# Binder Mutations at the Surface of 3-Oxoacyl-ACP Reductase

The target is a bacterial 3-oxoacyl-[acyl-carrier-protein] reductase, and the starting design is an 89-residue minibinder. All structures and binding outcomes here are computed predictions, not assay results.

Target: MTSEQWNAVMDINLNSMFYTCQAVIPAMRSQQYGKIVNVSSSSSWGNMGQANYSASKAGVIGLTRTLAKENGSKRITVNAVAPGQINTDMTKNLPEDVKRMATLLTPAGRMGDPSEVASVVSFLASEDSSFVNGECISVSGGFLMV

Starting design: MSEEELKKILEKVKSGAPRLIIPVDDDLSDEEIRELLTPERLKKLKGRPPIIFARKGVSPEKMQKKIRKVVEEVLKNNDPEMVYVQFLI

Folding the sequences together gives this model.
Amino acid sequence: MTSEQWNAVMDINLNSMFYTCQAVIPAMRSQQYGKIVNVSSSSSWGNMGQANYSASKAGVIGLTRTLAKENGSKRITVNAVAPGQINTDMTKNLPEDVKRMATLLTPAGRMGDPSEVASVVSFLASEDSSFVNGECISVSGGFLMV
Amino acid sequence: MSEEELKKILEKVKSGAPRLIIPVDDDLSDEEIRELLTPERLKKLKGRPPIIFARKGVSPEKMQKKIRKVVEEVLKNNDPEMVYVQFLI
Repeated sequence: MTSEQWNAVMDINLNSMFYTCQAVIPAMRSQQYGKIVNVSSSSSWGNMGQANYSASKAGVIGLTRTLAKENGSKRITVNAVAPGQINTDMTKNLPEDVKRMATLLTPAGRMGDPSEVASVVSFLASEDSSFVNGECISVSGGFLMV
Repeated sequence: MSEEELKKILEKVKSGAPRLIIPVDDDLSDEEIRELLTPERLKKLKGRPPIIFARKGVSPEKMQKKIRKVVEEVLKNNDPEMVYVQFLI
């Protein structure tokens, strides 16, 4: 992998996430309330290589944990969602043997639905998750564990 | 959060790259969400995630519905890489 490919992944997945958090946390601290839910796609990692994926994922988890710890006393929660193999319009057009492999690698025996990811994001954005903080939740049917 | 504080946040977030910021309020419709999250608009972000920004005063039930719709639209039609969800209540 080239330095340009590495930097692009880190900029998109990690630096962008940090810049957004940096921008909003002061206002959340002032109002003593906030919820941050970060979603990082894992279904497209096959195009980026494992080193980029591993570093980006570890960085998201570490950032999520640190921001949660630093801001929890101000009623701010910071959490992340890691989707696994998701059945989207883009993945519907993949060759059948590719889709079959994704299904075989997933303990649930199927790809997930976008609504199954959206439900977890919505839960983390709601007061039903008020005591969930600093967590990265895999929505993967067992394909991906954090 | 005041409108002035929100404006400052948006300017800071936009400063380095193209961004799509979706302010969620009671008036934001499902159709408007679809129009904001077309493959063409998301492609122009060059992989940078859209930011869903919840305004004070939106009911929790409506907020959850809109978040579900945004996440579904991003995942359904596009590379499912990047949704950031942030609430200011």

The binder's last strand pairs with a target strand, V85 with target V37 and F87 with target K35. Its fourth helix lays I67, V71 and L75 against the target helix running from P114 to S122. Binder I9, R19 and I51 meet another helix around target T20 and A23. Each mutant is made from the running best, initially this design, and compared with it.

## 1. I51R

Following I51R, the complex shows essentially unchanged predicted binding. Isoleucine packs against target T20; arginine keeps that packing and hydrogen-bonds to target S16 and T20. Binder R19 meanwhile loses its own bond to T20, so the exchange may simply balance. The mutation is not kept.

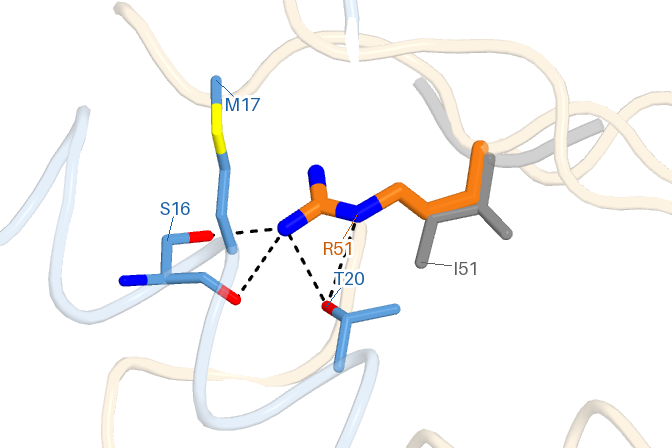
I51R beside target S16, M17 and T20, with the old side chain gray, the new one orange and target residues blue. Throughout, dashed lines are the polar contacts of just the one model drawn; the discussion ignores those that don't recur across predictions.

## 2. R19K

Following R19K, the binder is predicted to bind about as strongly as before. The shorter lysine loses arginine's hydrogen bond to target T20 and finds no lasting partner, suggesting that this bond contributes little. R19 stays.

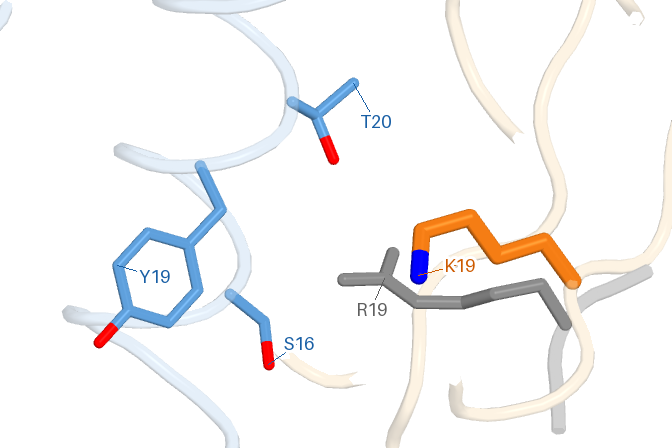
R19K with target S16, Y19 and T20.

## 3. R68E+V85A

With R68E+V85A, predicted affinity falls sharply, and no reliable pose emerges. Originally R68 rests on target A118, while V85 pairs with target V37. Alanine can still make backbone bonds but favors strands less than valine, and glutamate reverses a charge. Either could be responsible, and both are discarded.

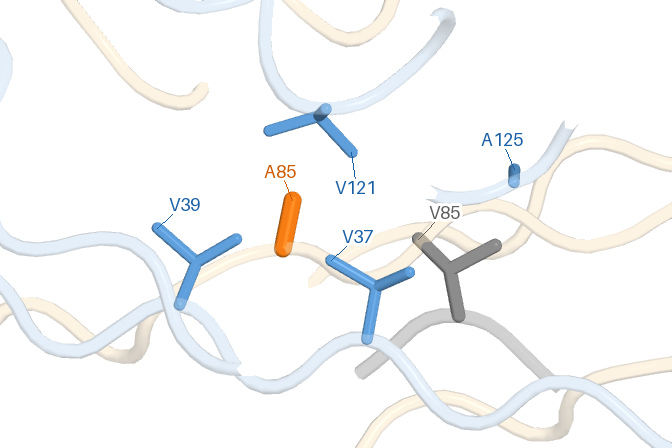
V85A, laid onto the earlier pose, with target V37, V39, V121 and A125.

## 4. E81Y+F87D

Following E81Y+F87D, modelled binding is severely impaired, again without a dependable pose. In the running best, E81 touches target S41, and F87 packs on target K35 and A125. Putting a carboxylate where an aromatic ring packs is plausibly costly, although the bulky tyrosine may share the blame. Neither is kept.

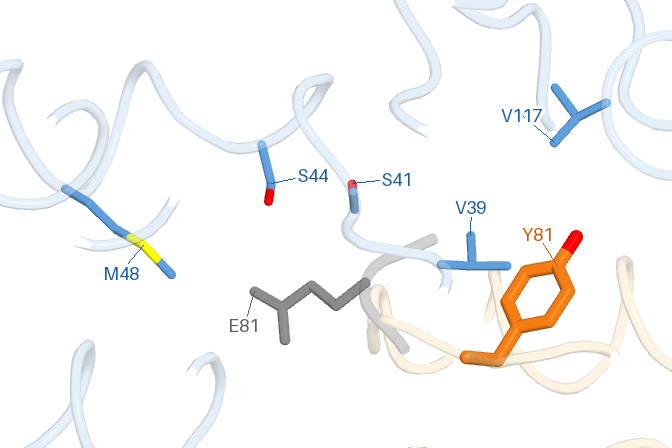
E81Y, laid onto the earlier pose, with target V39, S41, S44, M48 and V117.

## 5. F53L

The F53L mutant is expected to bind about as strongly as the running best. Phenylalanine only grazes target V24, and the smaller leucine makes no consistent contact, so little seems to be at stake. F53 stays.

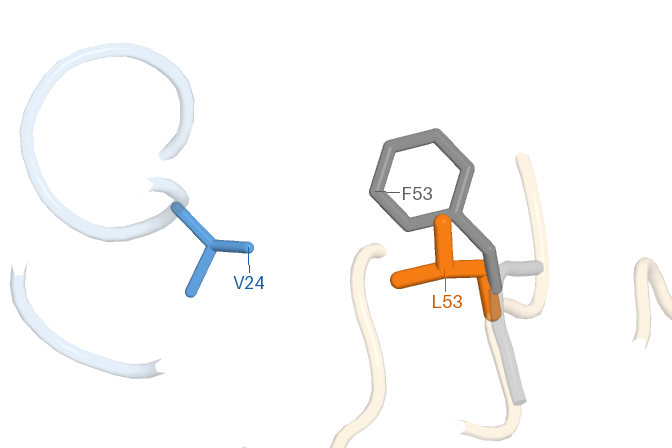
F53L with target V24.

## 6. Q64G+E81K

With Q64G+E81K, predicted affinity falls. Glycine gives up glutamine's packing and hydrogen bond with target S126, and lysine trades packing on target S41 for glancing contacts. Mutant 2 loses the same hydrogen bond harmlessly, so lost packing, glycine's poor helix propensity or the charge reversal seem likelier causes. The pair is dropped.

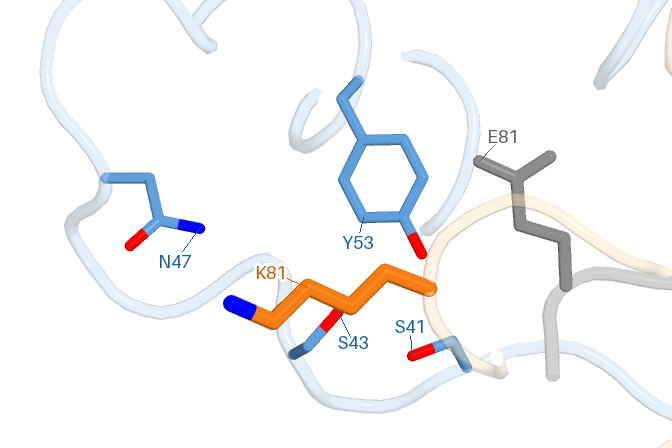
E81K, with the old binder laid onto the new pose, near target S41, S43, N47 and Y53.

## 7. E81T

Following E81T, the complex shows little change in computed binding. Threonine leaves target S41 and only brushes target N13 and V39. This loop position apparently needs no negative charge, but the mutation is not adopted.

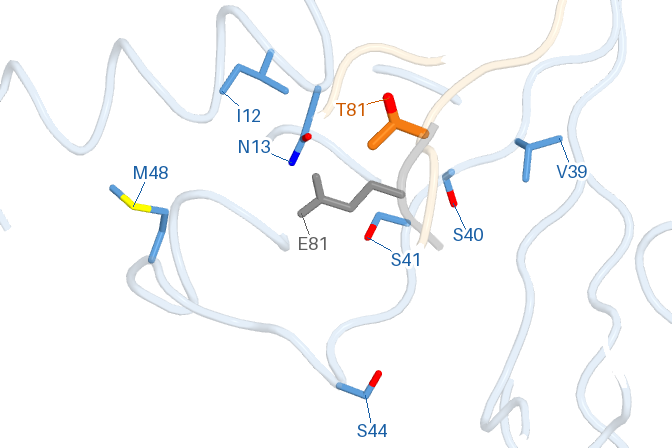
E81T with target I12, N13, V39, S40, S41, S44 and M48.

## 8. Y84L

Following Y84L, the binder is predicted to hold the target about as well. Tyrosine packs on target M17 and hydrogen-bonds to its backbone; leucine does neither and just reaches target N38. The ring appears dispensable in this pose, though Y84 stays.

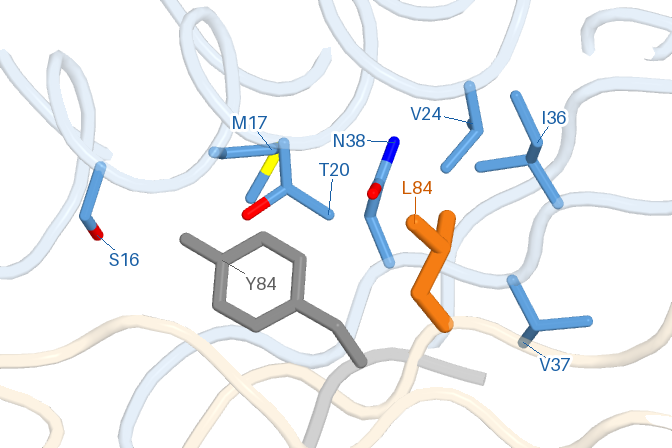
Y84L with target S16, M17, T20, V24, I36, V37 and N38.

## 9. Y84Q+I89Y

With Y84Q+I89Y, predicted affinity holds steady. Glutamine still packs on target M17 but hydrogen-bonds to target N13 instead. At position 89, tyrosine keeps the packing on target Y33, adds target K35 and loses a backbone bond to target Q31. Gains and losses may cancel, and neither mutation is kept.

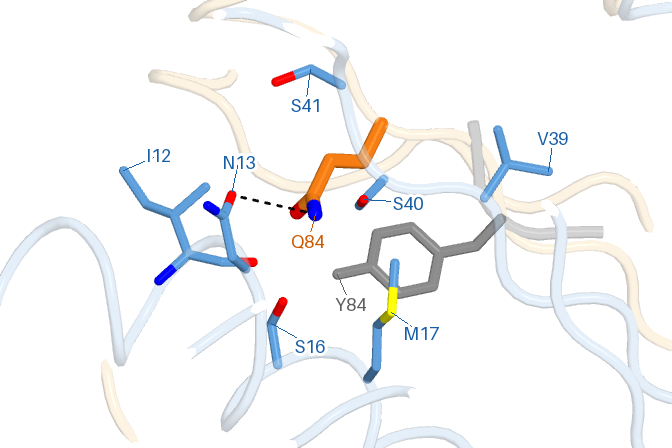
Y84Q, with the old binder laid onto the new pose, near target I12, N13, S16, M17 and V39 to S41.

## 10. M82N

Following M82N, the complex shows improved predicted binding. Methionine skims target N13 and V39, and asparagine merely skims target S41, but the whole pose shifts. Binder I67 gains packing on target V121, E72 on target P114 and Y84 on target S40, while hydrogen bonds to target S126 and D89 disappear. Asparagine adopts turn conformations readily and may let the loop reseat the adjoining strand. M82N becomes the running best.

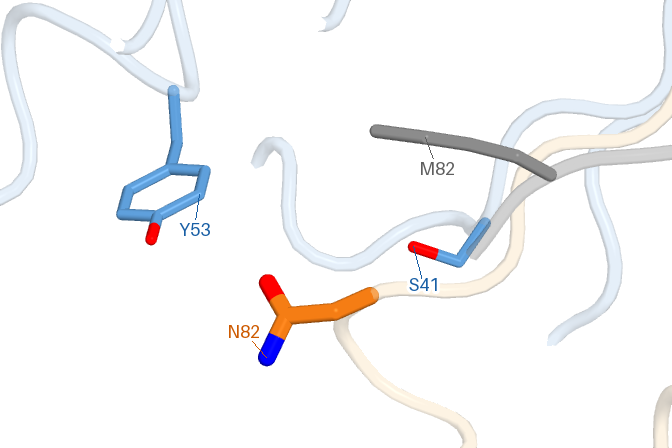
M82N, with the old binder laid onto the new pose, near target S41 and Y53.

## 11. V83P

Following V83P, the binder is predicted to bind far more weakly. In the shifted pose, V83 makes a backbone hydrogen bond with target S41. Proline, which has no amide hydrogen and restricts the backbone, loses that bond and only grazes target V39. Binder I67 and V71 also lose packing on target V121 and V117, suggesting that the disturbance spreads. V83 stays.

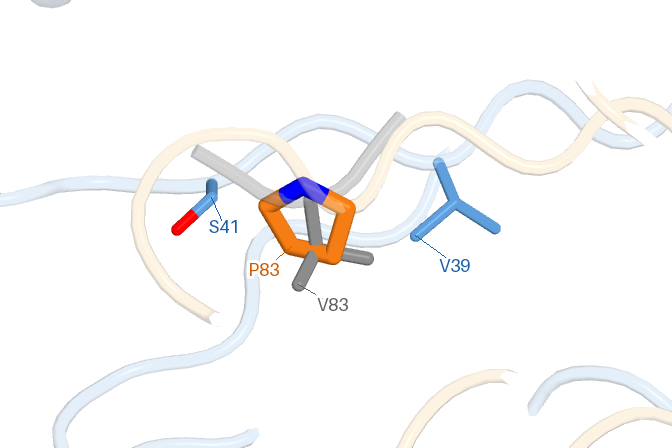
V83P with target V39 and S41.

## 12. K46H+I67D

With K46H+I67D, predicted affinity collapses, and the binder has no trustworthy placement. K46 scarcely reaches target I12, whereas I67 packs on target V121 and S122. Burying aspartate against valine is the likelier cause, though the mutations are not tested separately. Both are discarded.

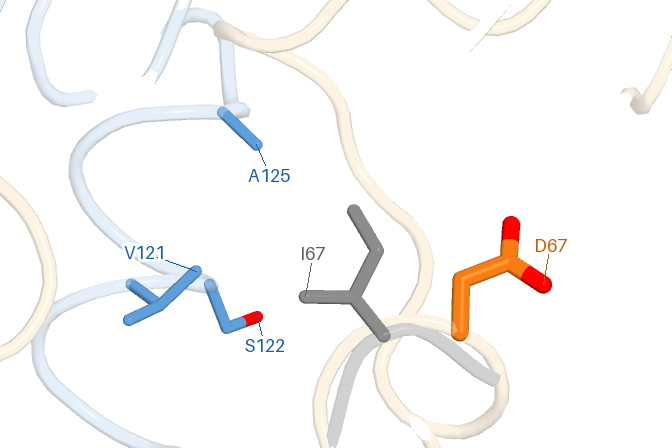
I67D, laid onto the earlier pose, with target V121, S122 and A125.

## 13. Q64Y+N78Y

Following Q64Y+N78Y, modelled binding is greatly impaired. Y64 retains the packing on target S126 and adds hydrogen bonds to target S122 and E127, while position 78 remains marginal near target M90. However, binder I67, R68 and V71 lose contacts with target V121, S119 and V117. The added bulk may displace the fourth helix at a cost the new bonds cannot repay. The pair is dropped.

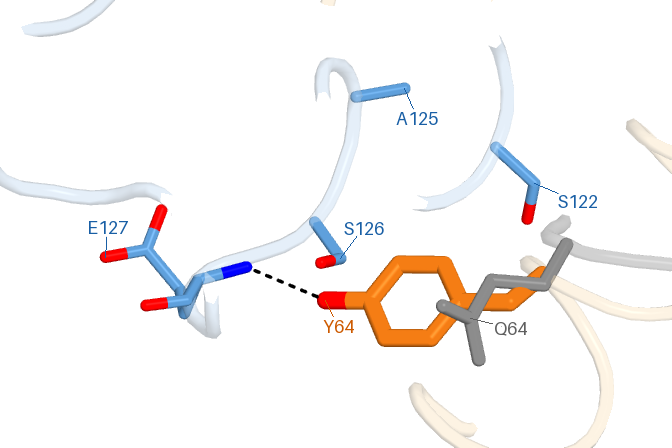
Q64Y with target S122, A125, S126 and E127.

## 14. L20R

The L20R mutant is expected to bind more weakly. Neither side chain has a lasting target contact, yet binder I67 loses packing on target S122 and V85 on target V39. The effect seems indirect, perhaps because a charge in the first strand unsettles the binder's fold. L20 stays.

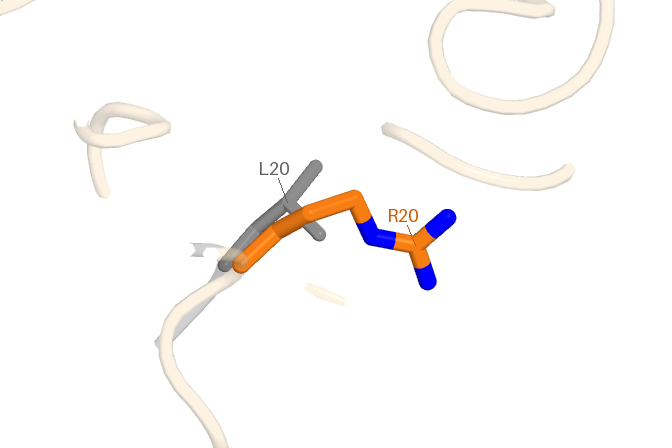
L20R, with no target residue close enough to be drawn.

## 15. I9L+K14E

With I9L+K14E, predicted affinity rises. Position 9 keeps target A23 but releases target V24; position 14 keeps target Y19 but loses its salt bridge to target D11, as does binder R48. New packing joins binder L10 to target Y19, R48 to target S16 and L75 to target P83. Better seating may outweigh the lost ion pairs, though neither mutation can be credited alone. Both enter the running best.

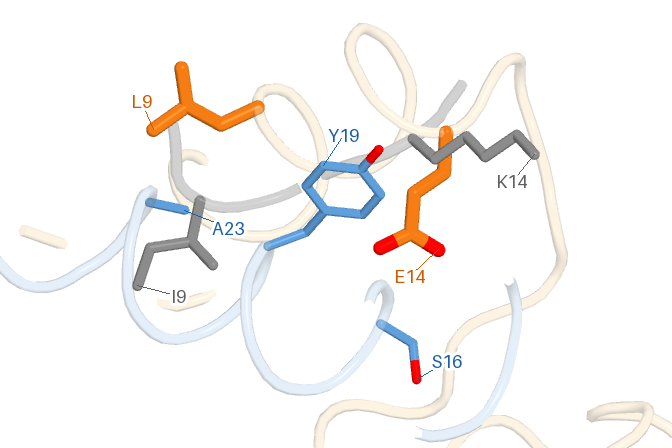
I9L+K14E, with the old binder laid onto the new pose, near target S16, Y19 and A23.

## 16. L88I

Following L88I, the complex shows much the same predicted binding. Both isomers pack on target T20, V24 and I36, so this largely nonpolar patch appears to accept either shape. L88 stays.

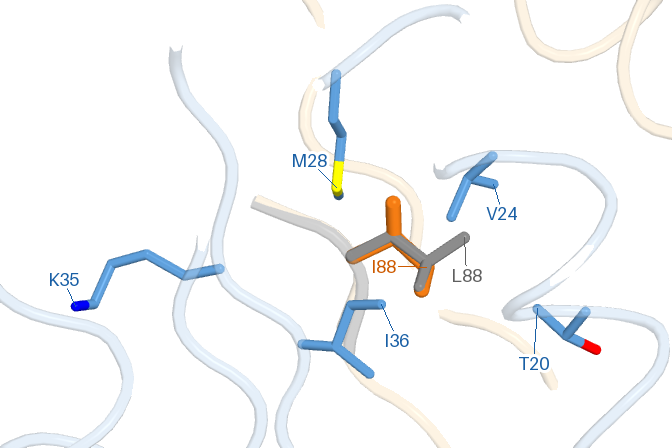
L88I with target T20, V24, M28, K35 and I36.

## The final design

The best design overall is mutant 15, carrying I9L+K14E+M82N. It has a confidently modelled interface and is predicted to bind far better than the start.

Final design: MSEEELKKLLEKVESGAPRLIIPVDDDLSDEEIRELLTPERLKKLKGRPPIIFARKGVSPEKMQKKIRKVVEEVLKNNDPENVYVQFLI

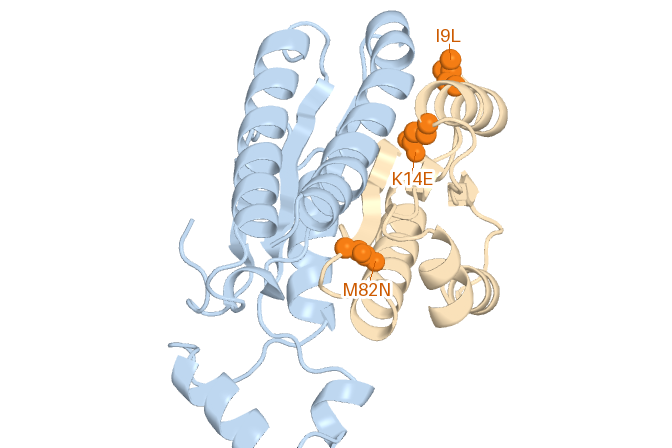
The final complex, with the target pale blue, the binder pale orange and side chains that differ from the start as orange spheres.

## What the target wants

The predictions favor a binder strand paired along target K35, V37 and V39. In the final design, this pairing has slid by two residues, placing binder I89, F87 and V85 opposite them, respectively. Hydrophobic side chains suit this strand: F87 packs on target V37, V39 and V121, and leucine or isoleucine at 88 covers target V24 and I36. The preceding loop fares better with asparagine than methionine at 82.

On either side, the models favor close packing. Aliphatic binder residues I67, V71 and L75 cover the target helix around V117 and V121, while L9, L10 and V13 cover target Y19 and A23. Extra hydrogen bonds bring no reliable gain, and the salt bridges to target D11 appear expendable.

The predictions argue against proline at binder position 83 and arginine at 20. Less certainly, because these come from double mutants, they argue against aspartate at 67 or 87, glycine or tyrosine at 64, and the combination R68E+V85A.